# Side-chain swaps in a minibinder against a Moorella nucleotidyltransferase domain

A tryptophan sits on one of the target's helices, offering the largest ring system of any amino acid side chain. The target is a polymerase beta nucleotidyltransferase domain-containing protein from Moorella, and its designed partner is a helical minibinder of 78 residues. Every structure and outcome here is a prediction, and none rests on a binding measurement.

Target sequence: MEPIDFMAMRRMVMAEDQLLASQRQAEAQARARAVAKWLKEKYGVDEVYLFGSLAWGGFNSHSDIDMLIRGFKDKEHYWQMQVQAENIAGPFELNLLCEEEAPESLRRKVAEKGVKLA

Starting binder sequence: SNAELAALAKLPPGSPELKRRIRKILPRIREYVRGLKEEYVNTVAIGGPDAPANIARLDAEMEEPNRIIRQLRIALAQ

Folding the sequences together gives this model.
């Protein structure tokens, strides 16, 4: 085995960091899918979209899961829904918007570049 | 604070400096709201004659900081 030079060690460290970042992103996507499934099953929402960096790129260690839902009607349970969705998304922070909470510009971008999860 | 939020509004949308400042402010607001949400869940779970009034108070207290969180998250997402 040749001795590890300093540049080779840096390359190995960078490759490991990239793998861990990919694993974190895949876990965030899995958590988003679990939230979407639960929203459909528990509340019968119409559609669930992923937006932000998980949908259009740039997901990093500080990134949150961004989701938009259409057809959430059980308004008296709004905060219960939000808190439980956050629990499912943990350890990731969750930004879960009902469509009426999103500005028109965001709704258009979600329709164009969003990822439909349910 | 309102002054910090007003200063954010002067930065170009989508700019790296805006996103950097949001990433510093957002966790502080989230921590405050997390405490309120935990109290909300406990109030619903425990129940009792005071629960409806406590829920109404917590709904009111959560309104503005959650609106701010949503605005900051929308800005980060763009």
């Amino acid at each position: 085995m040749e001795p590890i030079d300093f540049m080779a060690m840096r390359r190995m460290v960078m490759a490991e960091d990239q793998l861990l970042a990919s694993q974190r992103q895949a876990e965030a996507q899995a958590r988003a899918r679990a939230v979407a499934k639960w929203l459909k099953e528990k509340y019968g929402v119409d559609e669930v979209y992923l937006f932000g960096s998980l949908a259009w790129g740039g997901f990093n260690s500080h990134s949150d899961i961004d989701m938009l839902i259409r057809g959430f009607k059980d308004k008296e349970h709004y905060w219960q829904m939000q808190v439980q969705a956050e629990n499912i998304a943990g350890p990731f922070e969750l930004n879960l918007l009902c469509e009426e909470e999103a500005p028109e510009s965001l709704r258009r971008k979600v329709a164009e570049k969003g990822v439909k999860l349910a | 604070s309102n002054a910090e939020l007003a200063a954010l509004a002067k930065l170009p949308p989508g700019s790296p400096e805006l996103k950097r400042r949001i990433r510093k402010i957002l966790p502080r607001i989230r921590e405050y709201v997390r405490g309120l949400k935990e109290e909300y869940v406990n109030t619903v779970a425990i129940g009792g004659p005071d629960a409806p009034a406590n829920i109404a108070r917590l709904d009111a207290e959560m309104e503005e900081p959650n609106r701010i969180i949503r605005q900051l998250r929308i800005a980060l997402a763009q």

Each design applies one or more swaps to the working design, meaning the best binder so far, and is compared with it. Swaps are always made in the binder.

## Y40W

Tyr40, on the binder's second helix, becomes a larger aromatic, tryptophan. The starting design has no reliably predicted position on the target, so the tyrosine has no contacts to describe.

The two designs rank about the same, and the tyrosine stays. The binder's placement remains uncertain, which leaves no structural basis for an explanation.

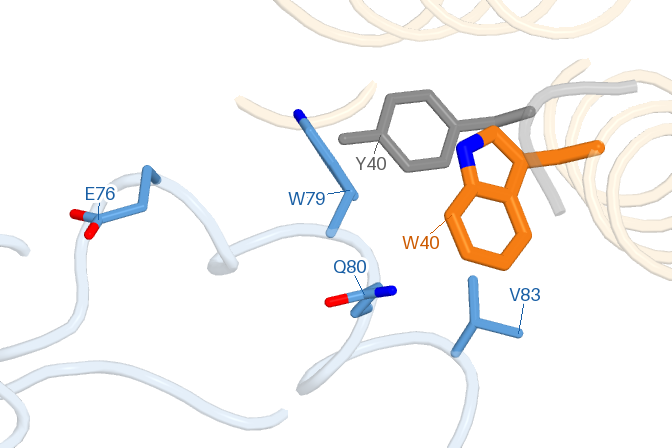
Y40W near target Trp79, Gln80 and Val83, with the old side chain in gray, the new one in orange and target residues in blue. Only one of the repeated predictions is pictured each time, with dashes for its possible hydrogen bonds; only those that persist from model to model count as bonds in the text.

## R73K

On the binder's third helix, Arg73 becomes lysine, keeping the positive charge on a shorter side chain. The arginine's partners are likewise unknown.

Computed binding hardly moves, and the swap is set aside. This binder also lacks a trustworthy placement.

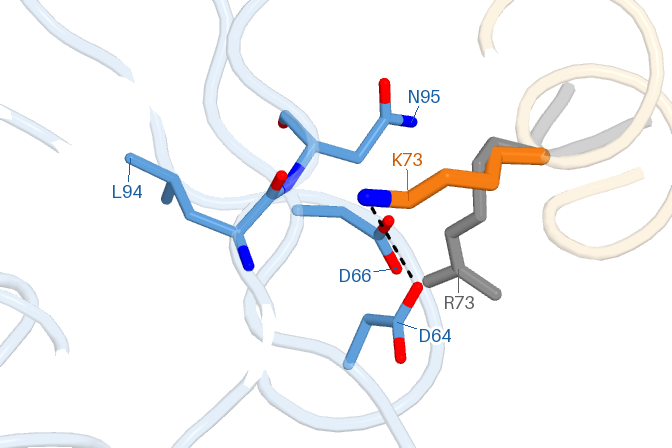
R73K with target Asp64, Asp66, Leu94 and Asn95.

## D59E

Asp59, also on the third helix and without assignable contacts, grows by one methylene group to glutamate.

This design ranks better and becomes the working design. The binder now takes up a well-defined position, with Glu59 lying against target Trp79. The longer side chain may reach the ring more easily, and glutamate's greater preference for helices may steady this stretch of the binder.

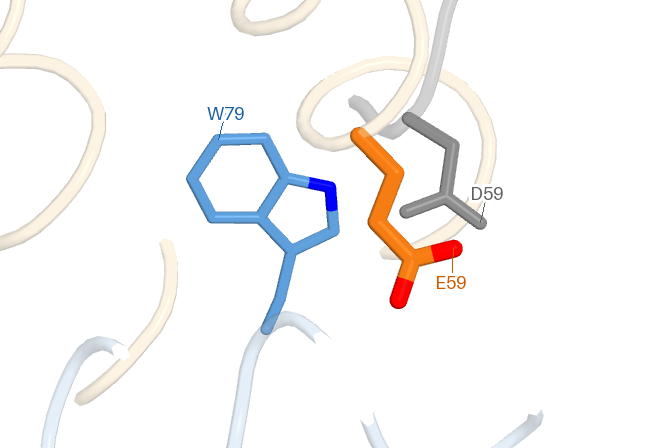
D59E beside target Trp79.

## L26F

Leu26, on the second helix, only grazes target Asp64. The swap puts a phenylalanine ring in its place.

Computed binding goes down, so leucine stays. Phe26 finds no consistent partner on the target. Meanwhile binder Arg73 loses its salt bridge to target Asp66 and gains a hydrogen bond to the backbone of target Leu94. The ring may disturb nearby polar contacts while adding nothing of its own.

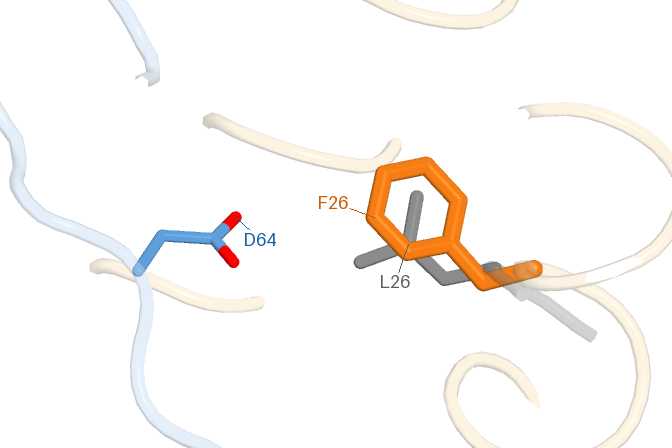
L26F beside target Asp64.

## K37I, R73H and I74V

Lys37, on the second helix, touches target Trp79 and Val83 and forms a salt bridge with Glu86; it becomes isoleucine. Arg73, which rests against target Asn95 and pairs with Asp64 and Asp66, becomes histidine. Its neighbor Ile74, nestled against target Leu97, Pro103 and Leu106, shrinks to valine.

The combination ranks far worse and is dropped. The binder can no longer be placed with confidence. Removing positive charges that face acidic residues could be responsible, as could trimming a hydrophobic contact, but the effects cannot be separated.

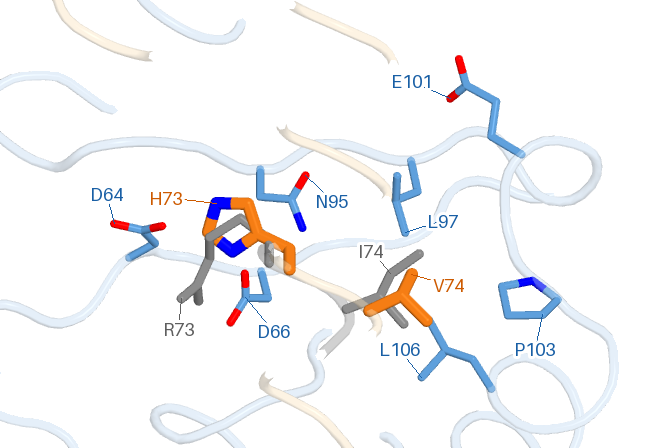
R73H and I74V with target Asp64, Asp66, Asn95, Leu97, Pro103 and Leu106.

## M62S

Met62 extends from the third helix onto target Trp79. Here it becomes serine, which is small and polar.

By the score, the serine design is inferior, and methionine is retained. The predicted arrangement of the two proteins turns uncertain. Serine is probably too short to cover the tryptophan ring, and it is also less at home in a helix.

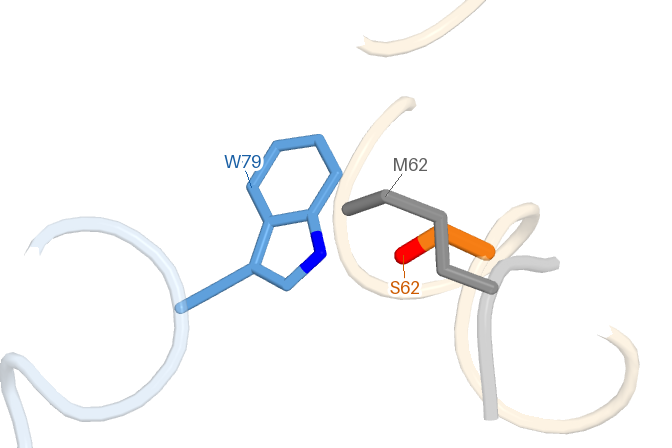
M62S beside target Trp79.

## R70K

Arg70, on the third helix, hydrogen-bonds to target Tyr78, lies against Leu97 and makes a salt bridge with Glu101. Lysine replaces it.

Computed binding goes up, and Lys70 joins the working design. It keeps those contacts and adds a hydrogen bond to the backbone of target Leu96. Lysine's compact ammonium tip plausibly fits close to the backbone, where arginine's broad guanidinium group sits less well.

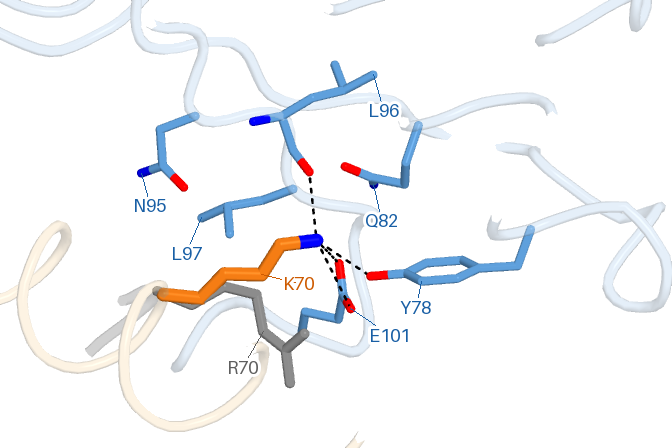
R70K among target Tyr78, Leu96, Leu97 and Glu101.

## Y40R

In the working design, Tyr40 leans on target Trp79 and Gln80. This swap trades its ring for a flexible, charged arginine.

The result ranks worse and is not kept. Arg40 still meets Trp79 but misses Gln80, and farther away the backbone of binder Ala77 loses a hydrogen bond to target Trp56. A broad aromatic face seems to cover this part of the target helix better than a slender chain does.

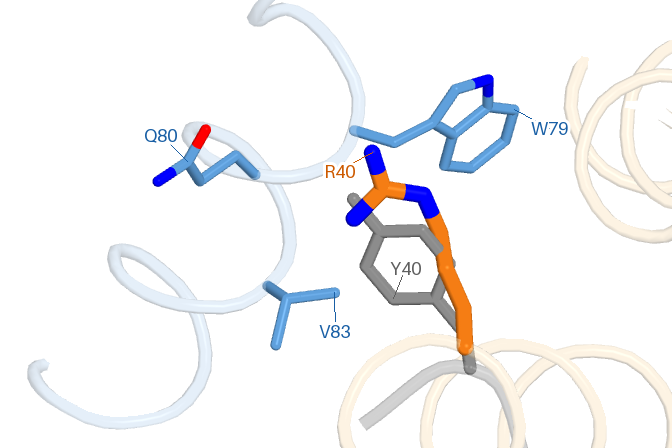
Y40R with target Trp79, Gln80 and Val83.

## Y40W alongside Glu59 and Lys70

Tyr40, still resting on target Trp79 and Gln80, again becomes tryptophan, now in a binder carrying D59E and R70K.

This time the swap is superior by the score, and it is carried forward. Trp40 keeps both partners and also reaches target Val83, although binder Lys37 loses its close packing against target Glu86. The larger ring likely buries more hydrophobic surface. The same swap makes little difference in the starting design, which suggests that it helps only once the rest of the interface holds it in position.

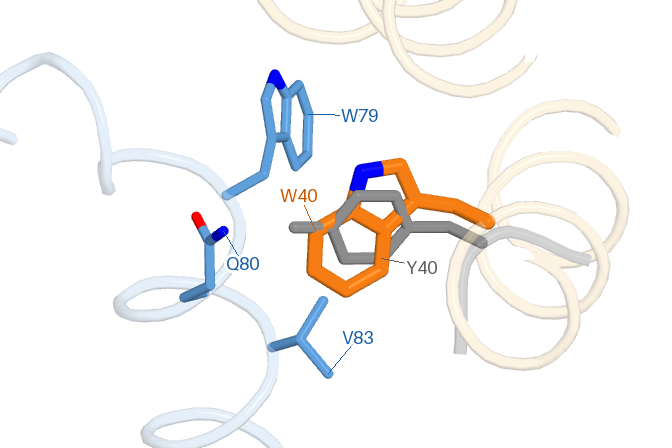
Y40W with target Trp79, Gln80 and Val83.

## M62I

Met62, in contact with target Trp79, becomes isoleucine, which is also hydrophobic but branches close to the backbone.

The design ranks worse, so Met62 remains. Ile62 still touches Trp79, but binder Asn66, a helical turn away, loses its hydrogen bond to target Tyr78. Taken with the serine result, this suggests that methionine's length and flexibility matter along with its hydrophobicity.

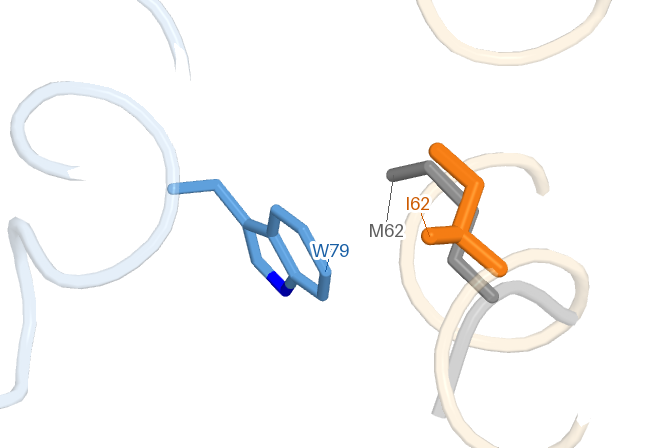
M62I beside target Trp79.

## R30K, E59Y and K70I

Arg30, on the second helix, pairs with target Asp64 and touches Glu93; it becomes lysine. Glu59, against target Trp79, becomes tyrosine. Lys70, which engages target Tyr78, Leu96, Leu97 and Glu101, becomes isoleucine.

Computed binding goes down sharply, and none of the swaps is kept. Lys30 forms a salt bridge with Glu93 and Tyr59 stays on Trp79, but Ile70 retains only Leu97. Binder Asn66 lets go of target Tyr78, while binder Arg73 loses its packing on Asp64 and its bridge to Asp66, gaining a hydrogen bond to the target's Leu94 backbone. The missing polar contacts at position 70 are a likely cause, though the other swaps may contribute.

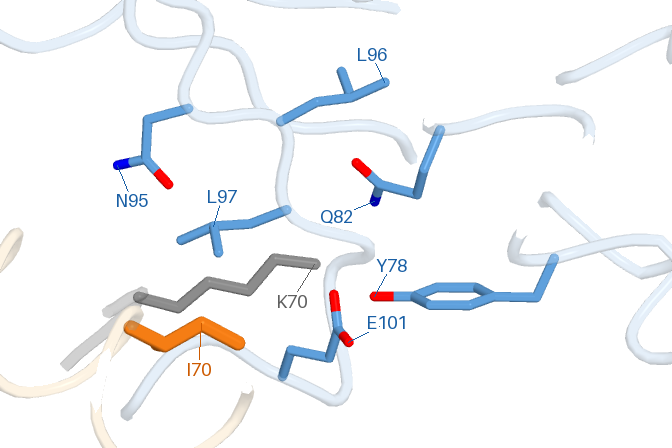
K70I among target Tyr78, Leu96, Leu97 and Glu101.

## E59P

Glu59, lying against target Trp79, now changes on its own to proline.

The proline design is far inferior by the score, and glutamate stays. Pro59 still contacts Trp79, while binder Trp40 slips off target Val83. That modest change hardly explains so large a drop. Proline lacks the backbone NH needed for helical hydrogen bonding, so it may distort the third helix.

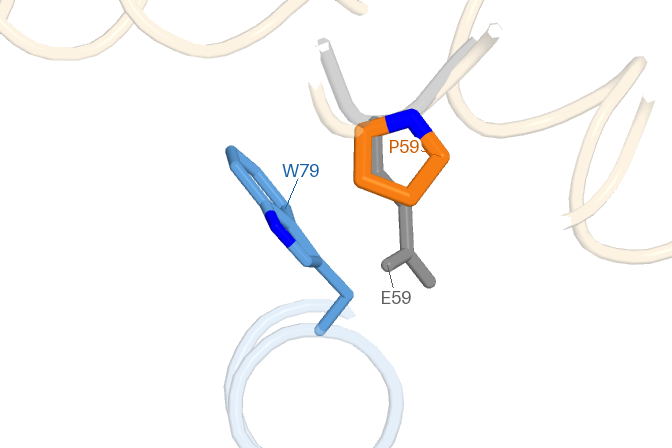
E59P beside target Trp79.

## K70E

Lys70 hydrogen-bonds to target Tyr78 and the Leu96 backbone, touches Leu97 and pairs with Glu101. Swapping it for glutamate reverses its charge.

This design ranks far worse and is discarded. No dependable binding position is predicted. A carboxylate would probably repel Glu101, and it cannot donate a hydrogen bond to a backbone carbonyl.

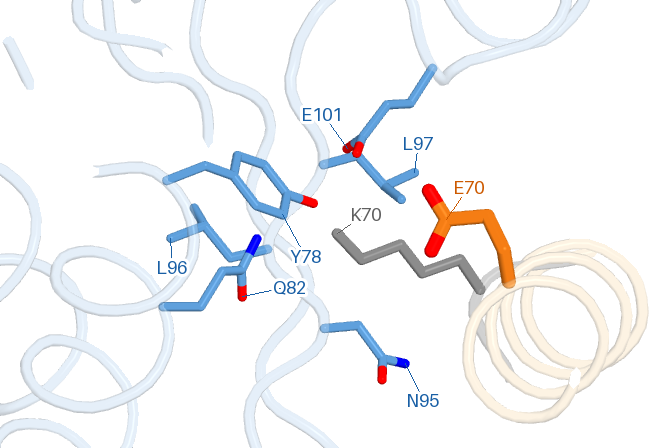
K70E among target Tyr78, Leu96, Leu97 and Glu101.

## A77F

Near the end of the third helix, Ala77 touches target Phe51 and hydrogen-bonds through its backbone to Trp56. It becomes phenylalanine.

The ranking is essentially unchanged, and the working design keeps alanine. Phe77 spreads across target Phe51, Gly52 and Asp66, but the bond to Trp56 disappears. The gain and the loss may roughly cancel.

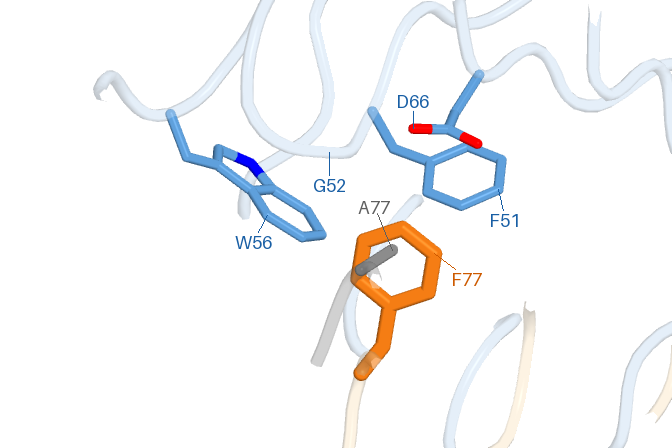
A77F with target Phe51, Gly52, Trp56 and Asp66.

## K70R

Lys70, with its contacts to target Tyr78, Leu96, Leu97 and Glu101, returns to arginine, now with Trp40 present in the binder.

Computed binding goes down, so lysine holds its place. Arg70 touches Leu97 and hydrogen-bonds to target Gln82, giving up Tyr78, Leu96 and Glu101. Arginine misses the Leu96 backbone both here and in the earlier working design, supporting the idea that the smaller tip fits better.

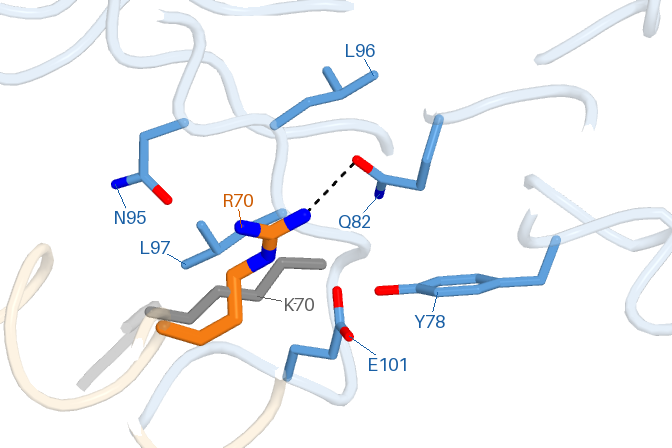
K70R among target Tyr78, Gln82, Leu96, Leu97 and Glu101.

## R30G, R73K and A77L

Arg30, which pairs with target Asp64 and touches Glu93, becomes glycine. Arg73, against target Asn95 and bridged to Asp64 and Asp66, becomes lysine. Ala77, in contact with target Phe51 and Trp56, becomes leucine.

Together these swaps rank better, and all are kept. Gly30 makes no lasting contact with the target. Lys73 stays against Asn95 and now forms salt bridges with Asp64 and Glu93, while Leu77 rests on Phe51 without the backbone bond to Trp56.

Removing Arg30 may free its acidic partners for Lys73, and leucine may cover Phe51 more fully than alanine. No single swap can take the credit: only R73K is also tried alone, with little effect, and that is in the starting design.

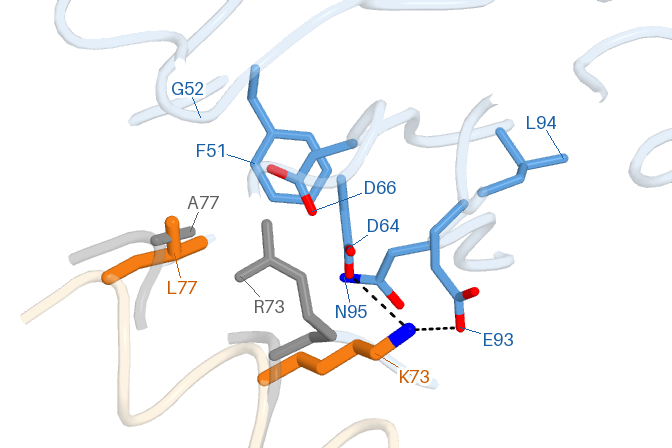
R73K and A77L with target Phe51, Asp64, Asp66, Glu93 and Asn95.

## The binder with R30G, Y40W, D59E, R70K, R73K and A77L

This working design is the best of the series. It ranks far better than the start, and its interface is predicted with confidence.

Final binder sequence: SNAELAALAKLPPGSPELKRRIRKILPRIGEYVRGLKEEWVNTVAIGGPDAPANIARLEAEMEEPNRIIKQLKIALLQ

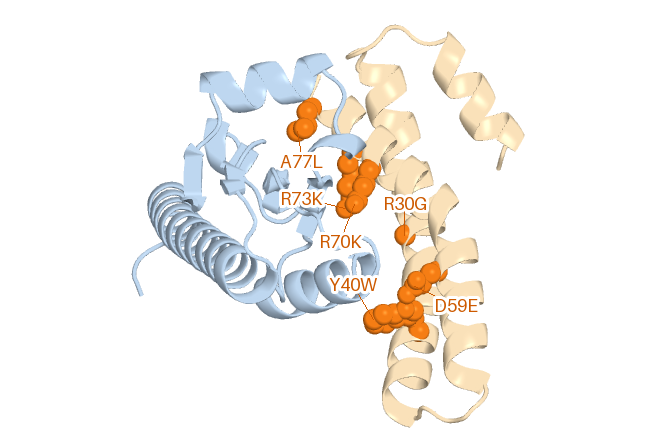
The whole final complex, with the target in pale blue, the binder in pale orange and the side chains that differ from the start as orange spheres.

## What the predictions favor against this target

The predictions favor a binder that surrounds target Trp79. That means a large aromatic at position 40, preferably tryptophan, a long and flexible methionine at 62, and a helix-friendly glutamate at 59. Binder Lys37 and Asn66 also touch the ring while making polar contacts with target Glu86 and Tyr78, respectively.

They also favor positive charge opposite the target's acidic residues. The clearest case is lysine at 70, which joins target Tyr78, Glu101 and the Leu96 backbone. Binder Lys73 faces target Asp64 and Glu93, and hydrophobic side chains complete the interface, with Ile74 on target Leu97, Pro103 and Leu106 and Leu77 on target Phe51. Support for the choices at 37, 73, 74 and 77 is less direct, since it comes from contacts and combined swaps.

The changes to avoid, as judged by computed binding, are proline or aspartate at 59, serine or isoleucine at 62, arginine at 40 and phenylalanine at 26. At position 70, even arginine lowers predicted binding, and a negative charge lowers it far more.